Substitutions in a nanobody designed against a Dna2/Cas4 domain-containing protein

Target, a Dna2/Cas4 domain-containing protein from an unclassified Spiroplasma (possibly a single domain): MENNNAVVVDFKTWKNVELKKIKMAQLQITEYAHLLKANGINVADKGEIWIINENGIERINFKITTKLNLEWQDAKAQFLKNSANFKENIKNGN

Starting nanobody, numbered sequentially along the chain: EVQLVESGGGLVQAGGSLRLSCVASGINIANSLLAWYRQPPGNERDWVATIGTVTIQYADSVKGRFTVSRDNAKNTLYLQMNSLEPEDTATYYCWDNYEDIWGQGTLVTVSS

A model of the two together, with the target as the first chain:
């Protein structure tokens, strides 16, 4: 018996709608959805990107698919690996 | 079930025109970000055009020759291709951002 789930919305002011930027925003929204779920909030399996620029407002709806969740897990793992390498490089270079 | 079905491909002489259609079912495309891609024989899939509610963008190679549009009442995405060149020979695919799904493709062959 669930009905109204939260939908994560992200606002951007990009001049151009680039598919790379959309993917990164989708990953950000997926991260926020997982954080909300971890705090007991019912979150829909979709998100929205609102691009507000001189051409108007582009509302981009998307489903948080199994594929996107896997991509999110991979991106998070790579970020943590890169952060560890950066810390080692700073330590060694000081 | 969500499905995209392309049609309208075929053999055309250089300089000719074709109109491709992509009929969507299981989703409402009215507020979706949609795109056309193409895959030339033996090559990778290349981006051609994107259409949203206010966004229309084209690859440099097709600007001025191709026009993307949609008919929300028919749940259909279109690609009007004019001044076709042999280099436009490819399988053309439509793509839906919401479900991240592809159609089966429709072959366009442009003869010299």
């Amino acid at each position: 018996m669930e009905n109204n789930n939260a939908v994560v919305v992200d606002f951007k002011t990009w001049k151009n709608v680039e598919l790379k930027k959309i993917k990164m925003a989708q990953l950000q929204i997926t991260e926020y959805a997982h954080l909300l779920k971890a705090n007991g909030i019912n979150v829909a399996d979709k998100g929205e990107i609102w691009i507000i620029n001189e051409n108007g407002i582009e509302r981009i709806n998307f489903k948080i698919t199994t594929k996107l969740n896997l991509e999110w897990q991979d991106a998070k793992a790579q970020f943590l690996k890169n952060s560890a390498n950066f810390k080692e490089n700073i330590k060694n270079g000081n | 079930e969500v499905q995209l079905v392309e049609s309208g491909g075929g053999l055309v002489q250089a300089g000719g025109s074709l109109r491709l259609s992509c009929v969507a079912s299981g989703i409402n495309i009215a507020n979706s970000l949609l795109a056309w891609y193409r895959q030339p024989p033996g090559n990778e899939r290349d981006w051609v055009a994107t259409i949203g509610t206010v966004t229309i963008q084209y690859a440099d190679s097709v600007k001025g020759r191709f026009t993307v549009s949609r008919d929300n009442a028919k749940n259909t995405l279109y690609l009007q291709m004019n001044s076709l060149e042999p280099e436009d020979t490819a399988t053309y695919y439509c793509w839906d951002n919401y479900e991240d799904i592809w159609g089966q493709g429709t072959l366009v062959t442009v003869s010299s």

All structures and effects on binding described here are computational predictions, not laboratory measurements.

1. The Y98W mutant, altered in CDR3, is far inferior to the starting design by the score. Binder Tyr98 lies against target strand residues Asn61, Phe62 and Lys63, and its backbone hydrogen-bonds to that of Lys63. With tryptophan, no reliable complex is predicted, which suggests that aromatic character alone is insufficient here.

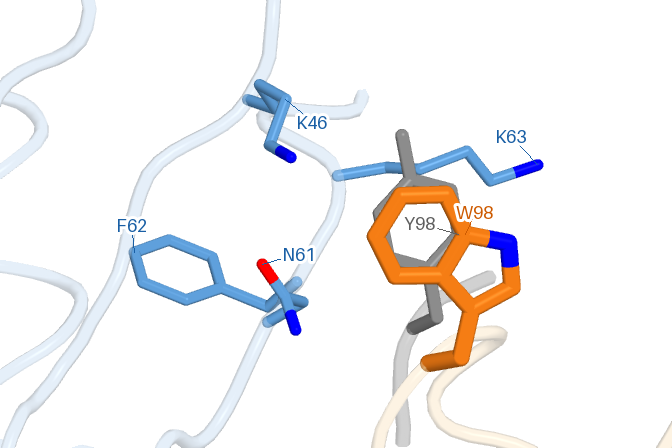
Y98W beside target Lys46, Asn61, Phe62 and Lys63, with the old side chain gray, the new one orange and target residues blue. Dashes in these pictures mark polar contacts in a single prediction; only those that persist from model to model count as bonds in the text.

2. Combining N31A in CDR1 with E99S in CDR3 gives a mutant far inferior by the score. In the parent, binder Asn31 only grazes target Arg59 and Asn61, while binder Glu99 forms a salt bridge with target Lys63. Serine cannot supply that charge, but the mutant has no dependable pose and the two effects cannot be separated.

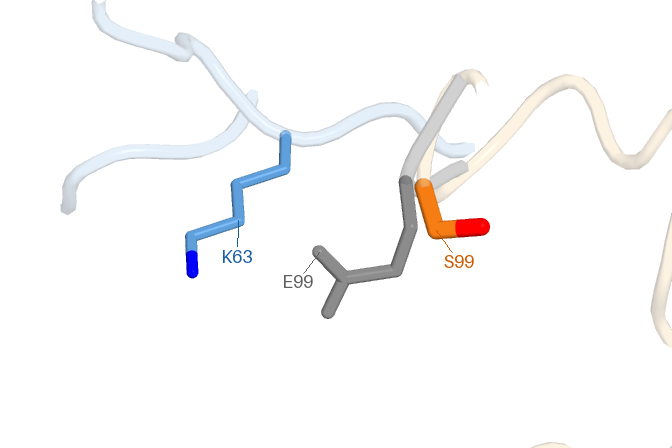
E99S near target Lys63.

3. With S32N in CDR1 and V54R in CDR2, the mutant is superior by the score and becomes the parent. Binder residue 32 makes no lasting target contact in either form. Binder Arg54 keeps the backbone hydrogen bond to target Glu58, trades valine's packing on that residue for packing on Ile57, and hydrogen-bonds to the Asn55 backbone. Its longer reach may help, although neither substitution is tested alone.

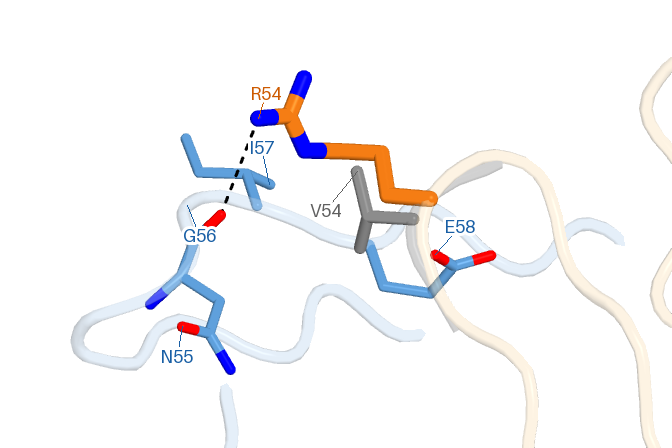
V54R with target Asn55, Gly56, Ile57 and Glu58.

4. Q57L in CDR2, together with E99W, is far inferior by the score. Binder Gln57 rests on target loop residue Val17 and hydrogen-bonds to its backbone, which a leucine side chain cannot do. Tryptophan also removes the charge facing target Lys63. The mutant cannot be placed with confidence, and either change could be responsible.

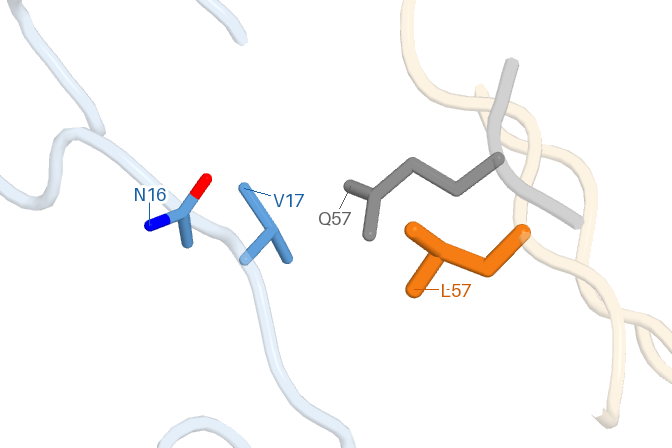
Q57L near target Asn16 and Val17.

5. The score ranks the mutant carrying T55I in CDR2 and Y98R as far inferior. Binder Ile55 touches target Val17 and Glu58 but lacks threonine's backbone hydrogen bond to Glu58. Binder Arg98 retains the backbone bond to target Lys63, yet packs only on Phe62 and brings a positive charge close to that lysine. Repulsion and the lost bond plausibly outweigh gains elsewhere, such as a hydrogen bond from binder Asn97 to the target Asn61 backbone.

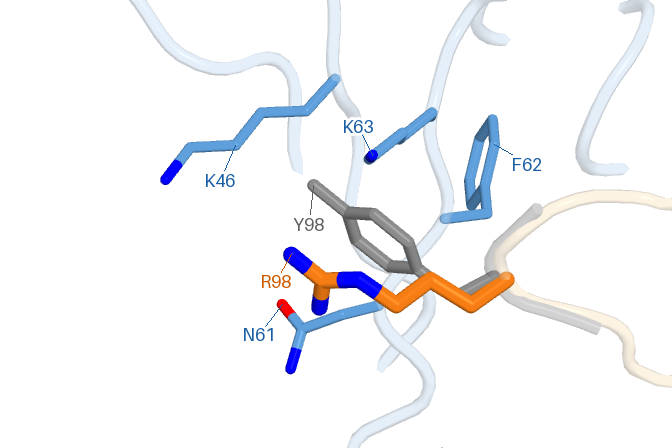
Y98R with target Lys46, Asn61, Phe62 and Lys63.

6. T55R with Q57V is far inferior to the parent by the score. Binder Arg55 forms a salt bridge with target Glu58 and a hydrogen bond to the Lys15 backbone. However, binder residues 33, 55 and 57 all lose contact with target Val17, and binder residues 53 and 55 lose their hydrogen bonds to Glu58. The new charge pair apparently cannot replace this network.

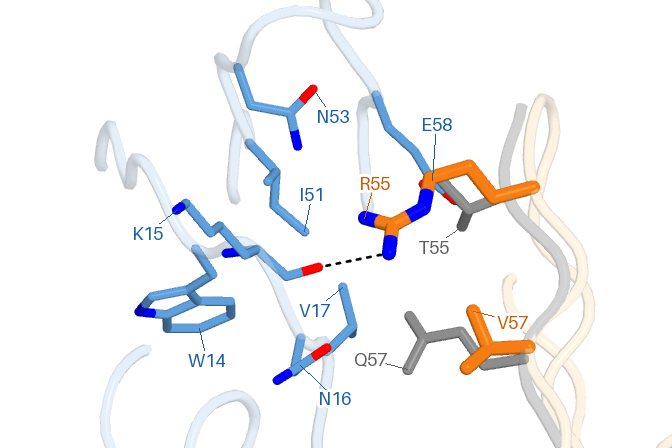
T55R and Q57V near target Lys15, Asn16, Val17 and Glu58.

7. A mutant with Y98R and D100F, both in CDR3, proves far inferior by the score. Binder Asp100 packs against target helix residue Lys67 and forms a salt bridge with it, despite the like charge of nearby Glu71. The substitutions remove an acid and add a base beside target lysines, which may explain why no credible pose emerges.

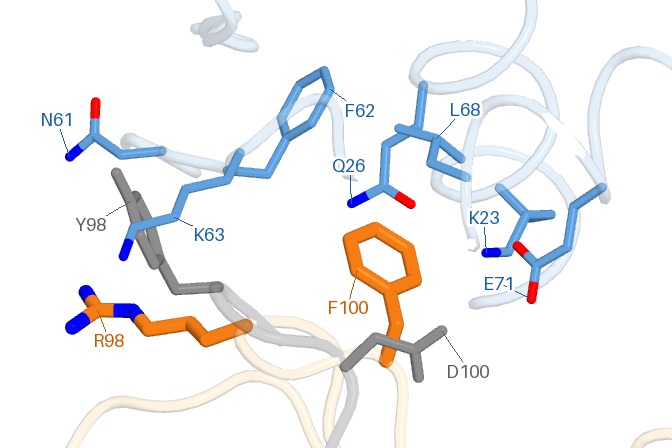
D100F and Y98R near target Lys23, Gln26, Phe62, Lys63 and Glu71.

8. L33I in CDR1 plus Y98F is, by the score, far inferior. Binder Leu33 packs against target Val17 and Ile60. Isoleucine moves the side-chain branch nearer the backbone, while phenylalanine lacks only the hydroxyl of binder Tyr98. Both changes are conservative, yet the complex is no longer reliably predicted, and the parent's contacts do not reveal why.

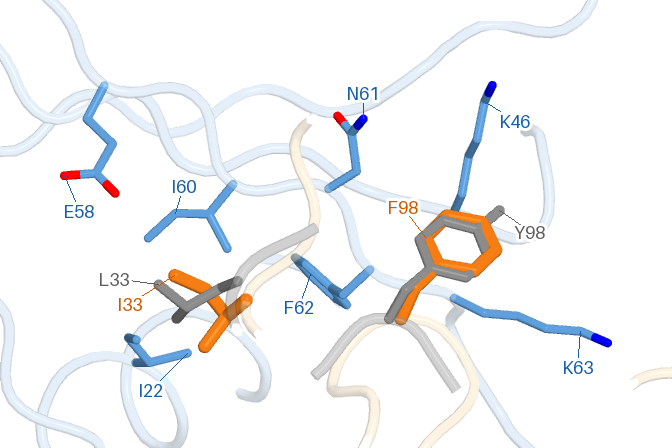
Y98F and L33I near target Ile22, Ile60, Asn61, Phe62 and Lys63.

9. Pairing A35Y in CDR1 with T55R yields a mutant that is far inferior by the score. Binder Ala35 has no persistent target contact, whereas binder Thr55 engages target Val17 and Glu58. The mutant's position on the target is uncertain. Tyrosine might crowd the binder's own residues, or arginine might disturb the CDR2 contacts.

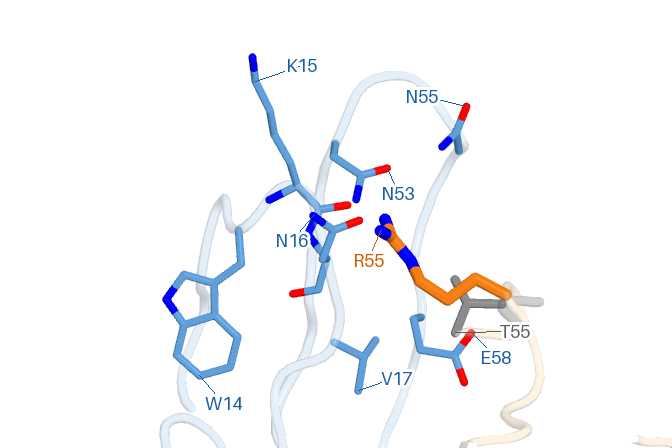
T55R, with the mutant overlaid on the parent's pose, near target Lys15, Val17, Asn55 and Glu58.

10. L33V alone is far inferior by the score. The shorter binder side chain still meets target Ile60 but no longer reaches Val17. Leucine's length and shape probably fill the hydrophobic space between the target's strand and loop more completely.

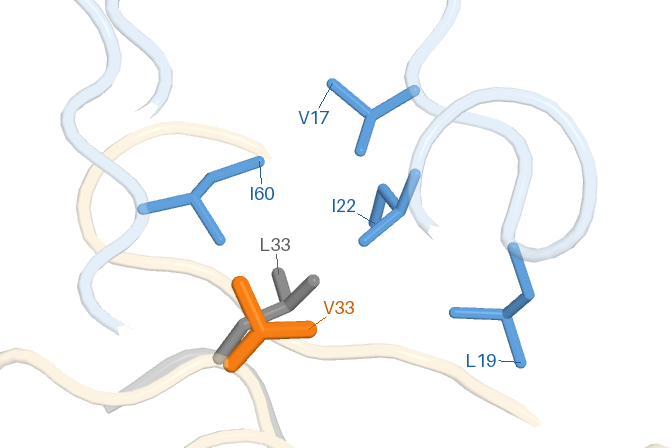
L33V among target Val17, Leu19, Ile22 and Ile60.

11. By the score, Q57Y with Y98W is far inferior. Binder Tyr57 keeps the packing on target Val17 but not the hydrogen bond, and binder Leu33 and Thr55 lose touch with Val17. Binder Trp98 covers target Lys46 as well as Asn61 to Lys63, but loses the backbone bond to Lys63. New contacts, including binder Trp47 with target Glu18 and binder Asp100 with target Lys23, do not appear to compensate.

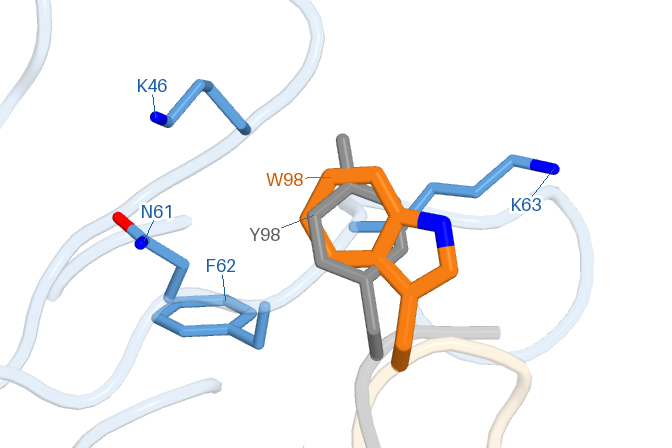
Y98W against target Lys46, Asn61, Phe62 and Lys63.

12. The T55M mutant is about equal to the parent by the score and is not carried forward. Binder Met55 preserves the packing on target Val17 and the backbone hydrogen bond to Glu58, and adds packing on Glu58. Position 55 thus seems to tolerate a flexible, uncharged side chain. Binder Leu33 loses Val17 here too, so that loss alone may not explain the L33V result.

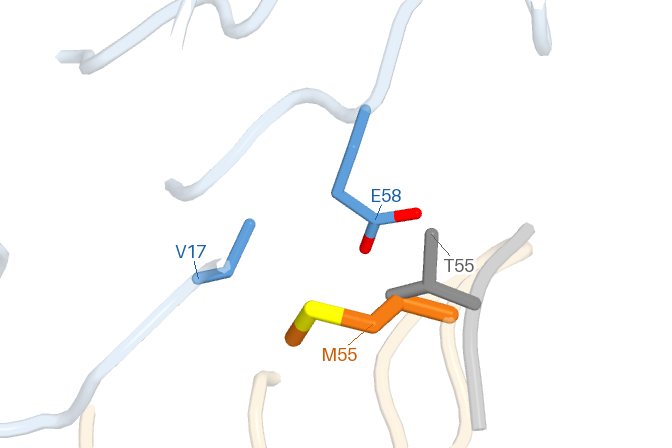
T55M between target Val17 and Glu58.

13. N97V and E99D together in CDR3 make the mutant far inferior by the score. Valine cannot reproduce the hydrogen bond from binder Asn97 to target helix residue Gln26, and aspartate keeps the charge facing target Lys63 but shortens its reach. Without a trustworthy pose, the cause remains open.

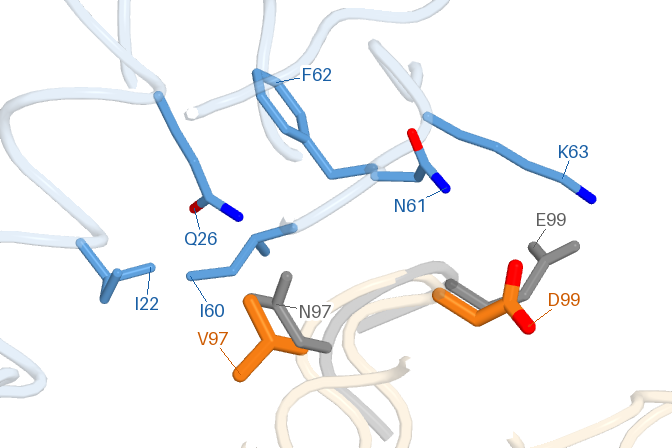
N97V and E99D near target Gln26, Ile60, Asn61 and Lys63.

14. L33E combined with T53N in CDR2 is far inferior by the score. The first puts a charge where binder Leu33 meets hydrophobic target Val17 and Ile60, and the second replaces binder Thr53, which hydrogen-bonds to target Glu58. The prediction settles on no convincing arrangement. Burying a carboxylate is a plausible cost, though it is not isolated.

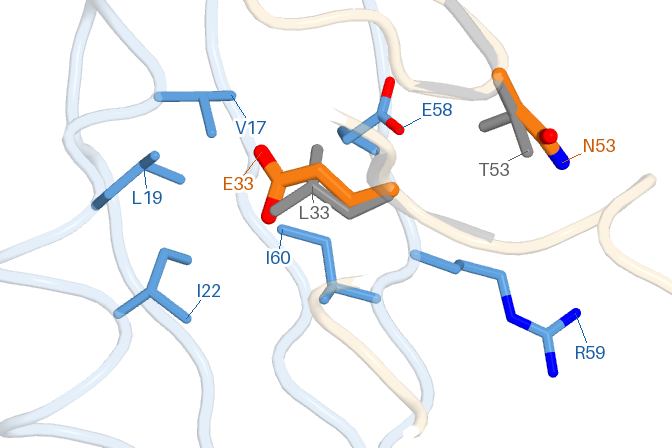
T53N and L33E, with the mutant overlaid on the parent's pose, near target Val17, Glu58 and Ile60.

15. The T53P mutant is superior by the score and becomes the parent. Binder Pro53 gives up threonine's backbone and side-chain hydrogen bonds to target Glu58 and packs against it instead. Binder Thr55 also gains packing on Glu58, and binder Leu33 now reaches target helix residues Leu19 and Ile22. The rigid ring may hold CDR2 in a shape that seats its neighbors more closely.

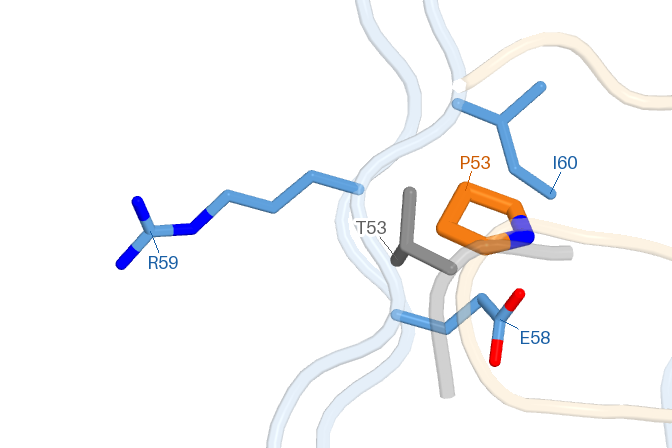
P53 replacing threonine (T53P) beside target Glu58, Arg59 and Ile60.

16. Restoring the starting CDR2 through P53T and R54V is inferior by the score. Binder Thr53 recovers its hydrogen bonds to target Glu58, while binder Val54 packs on Glu58 but lacks arginine's bond to the Asn55 backbone. Binder Leu33 loses target Leu19 and Ile22, and binder Asp100 stops packing on target Lys67. This fits the view that packing matters more than the regained bonds, although two positions change at once.

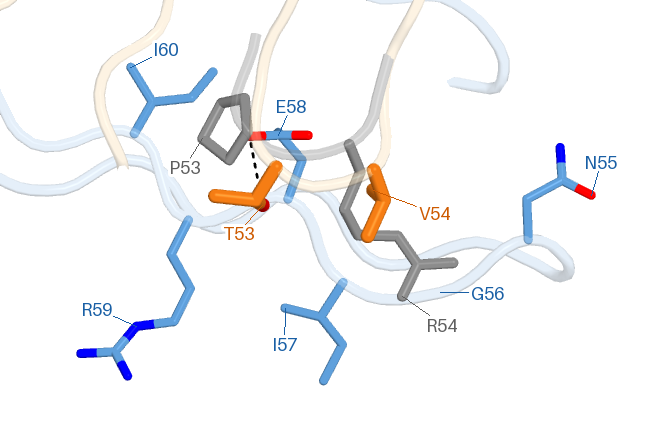
R54V and P53T along target Asn55 to Ile60.

17. With R54I and E99L, the mutant is superior by the score, and both substitutions are kept. Binder Ile54 loses the bond to target Asn55 but packs on Glu58 and retains the backbone hydrogen bond to it. Binder Leu99 replaces the salt bridge to target Lys63 with packing, presumably against the lysine's hydrocarbon stem. Binder Pro53 gains contact with target Ile60 and binder Asp100 adds a salt bridge to target Lys23, while binder Thr55 stops packing on Glu58. Neither substitution can be credited alone.

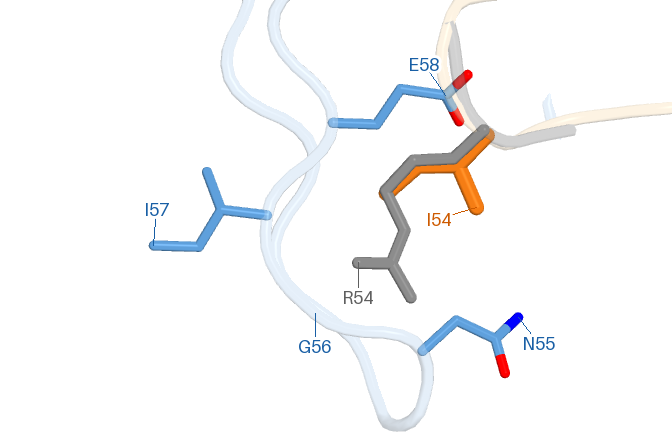
R54I with target Asn55, Gly56, Ile57 and Glu58.

The best design carries S32N, T53P, V54I and E99L. It is far superior to the starting design by the score, and its interface is predicted with confidence.

Final nanobody: EVQLVESGGGLVQAGGSLRLSCVASGINIANNLLAWYRQPPGNERDWVATIGPITIQYADSVKGRFTVSRDNAKNTLYLQMNSLEPEDTATYYCWDNYLDIWGQGTLVTVSS

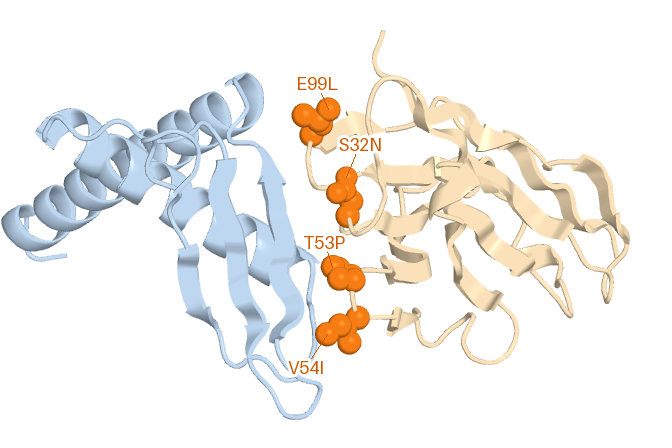
The final complex, with the target pale blue, the binder pale orange and the side chains that differ from the start as orange spheres.

The predictions favor a binder that covers the target's hydrophobic patch of Val17, Leu19, Ile22 and Ile60. Binder Leu33 touches all four, and binder Tyr37 and Trp95 add aromatic packing on Leu19. In CDR2, they favor proline at 53, backbone hydrogen bonds from 54 and 55 to target Glu58, and glutamine at 57 to bond with the target Val17 backbone. Position 54 accommodates isoleucine or arginine, and 55 threonine or methionine.

In CDR3, the favored binder residues are asparagine at 97 facing target Gln26, tyrosine at 98 along target Asn61 to Lys63, and aspartate at 100 pairing with target Lys23 and Lys67. Leucine can serve at 99, so a salt bridge to target Lys63 appears dispensable.

The predictions argue most directly against shortening binder Leu33 to valine or enlarging Tyr98 to tryptophan. With less certainty, because the evidence comes from paired substitutions, they disfavor a charge at 33, arginine at 55 or 98, and loss of the polar side chains at 57, 97 and 100.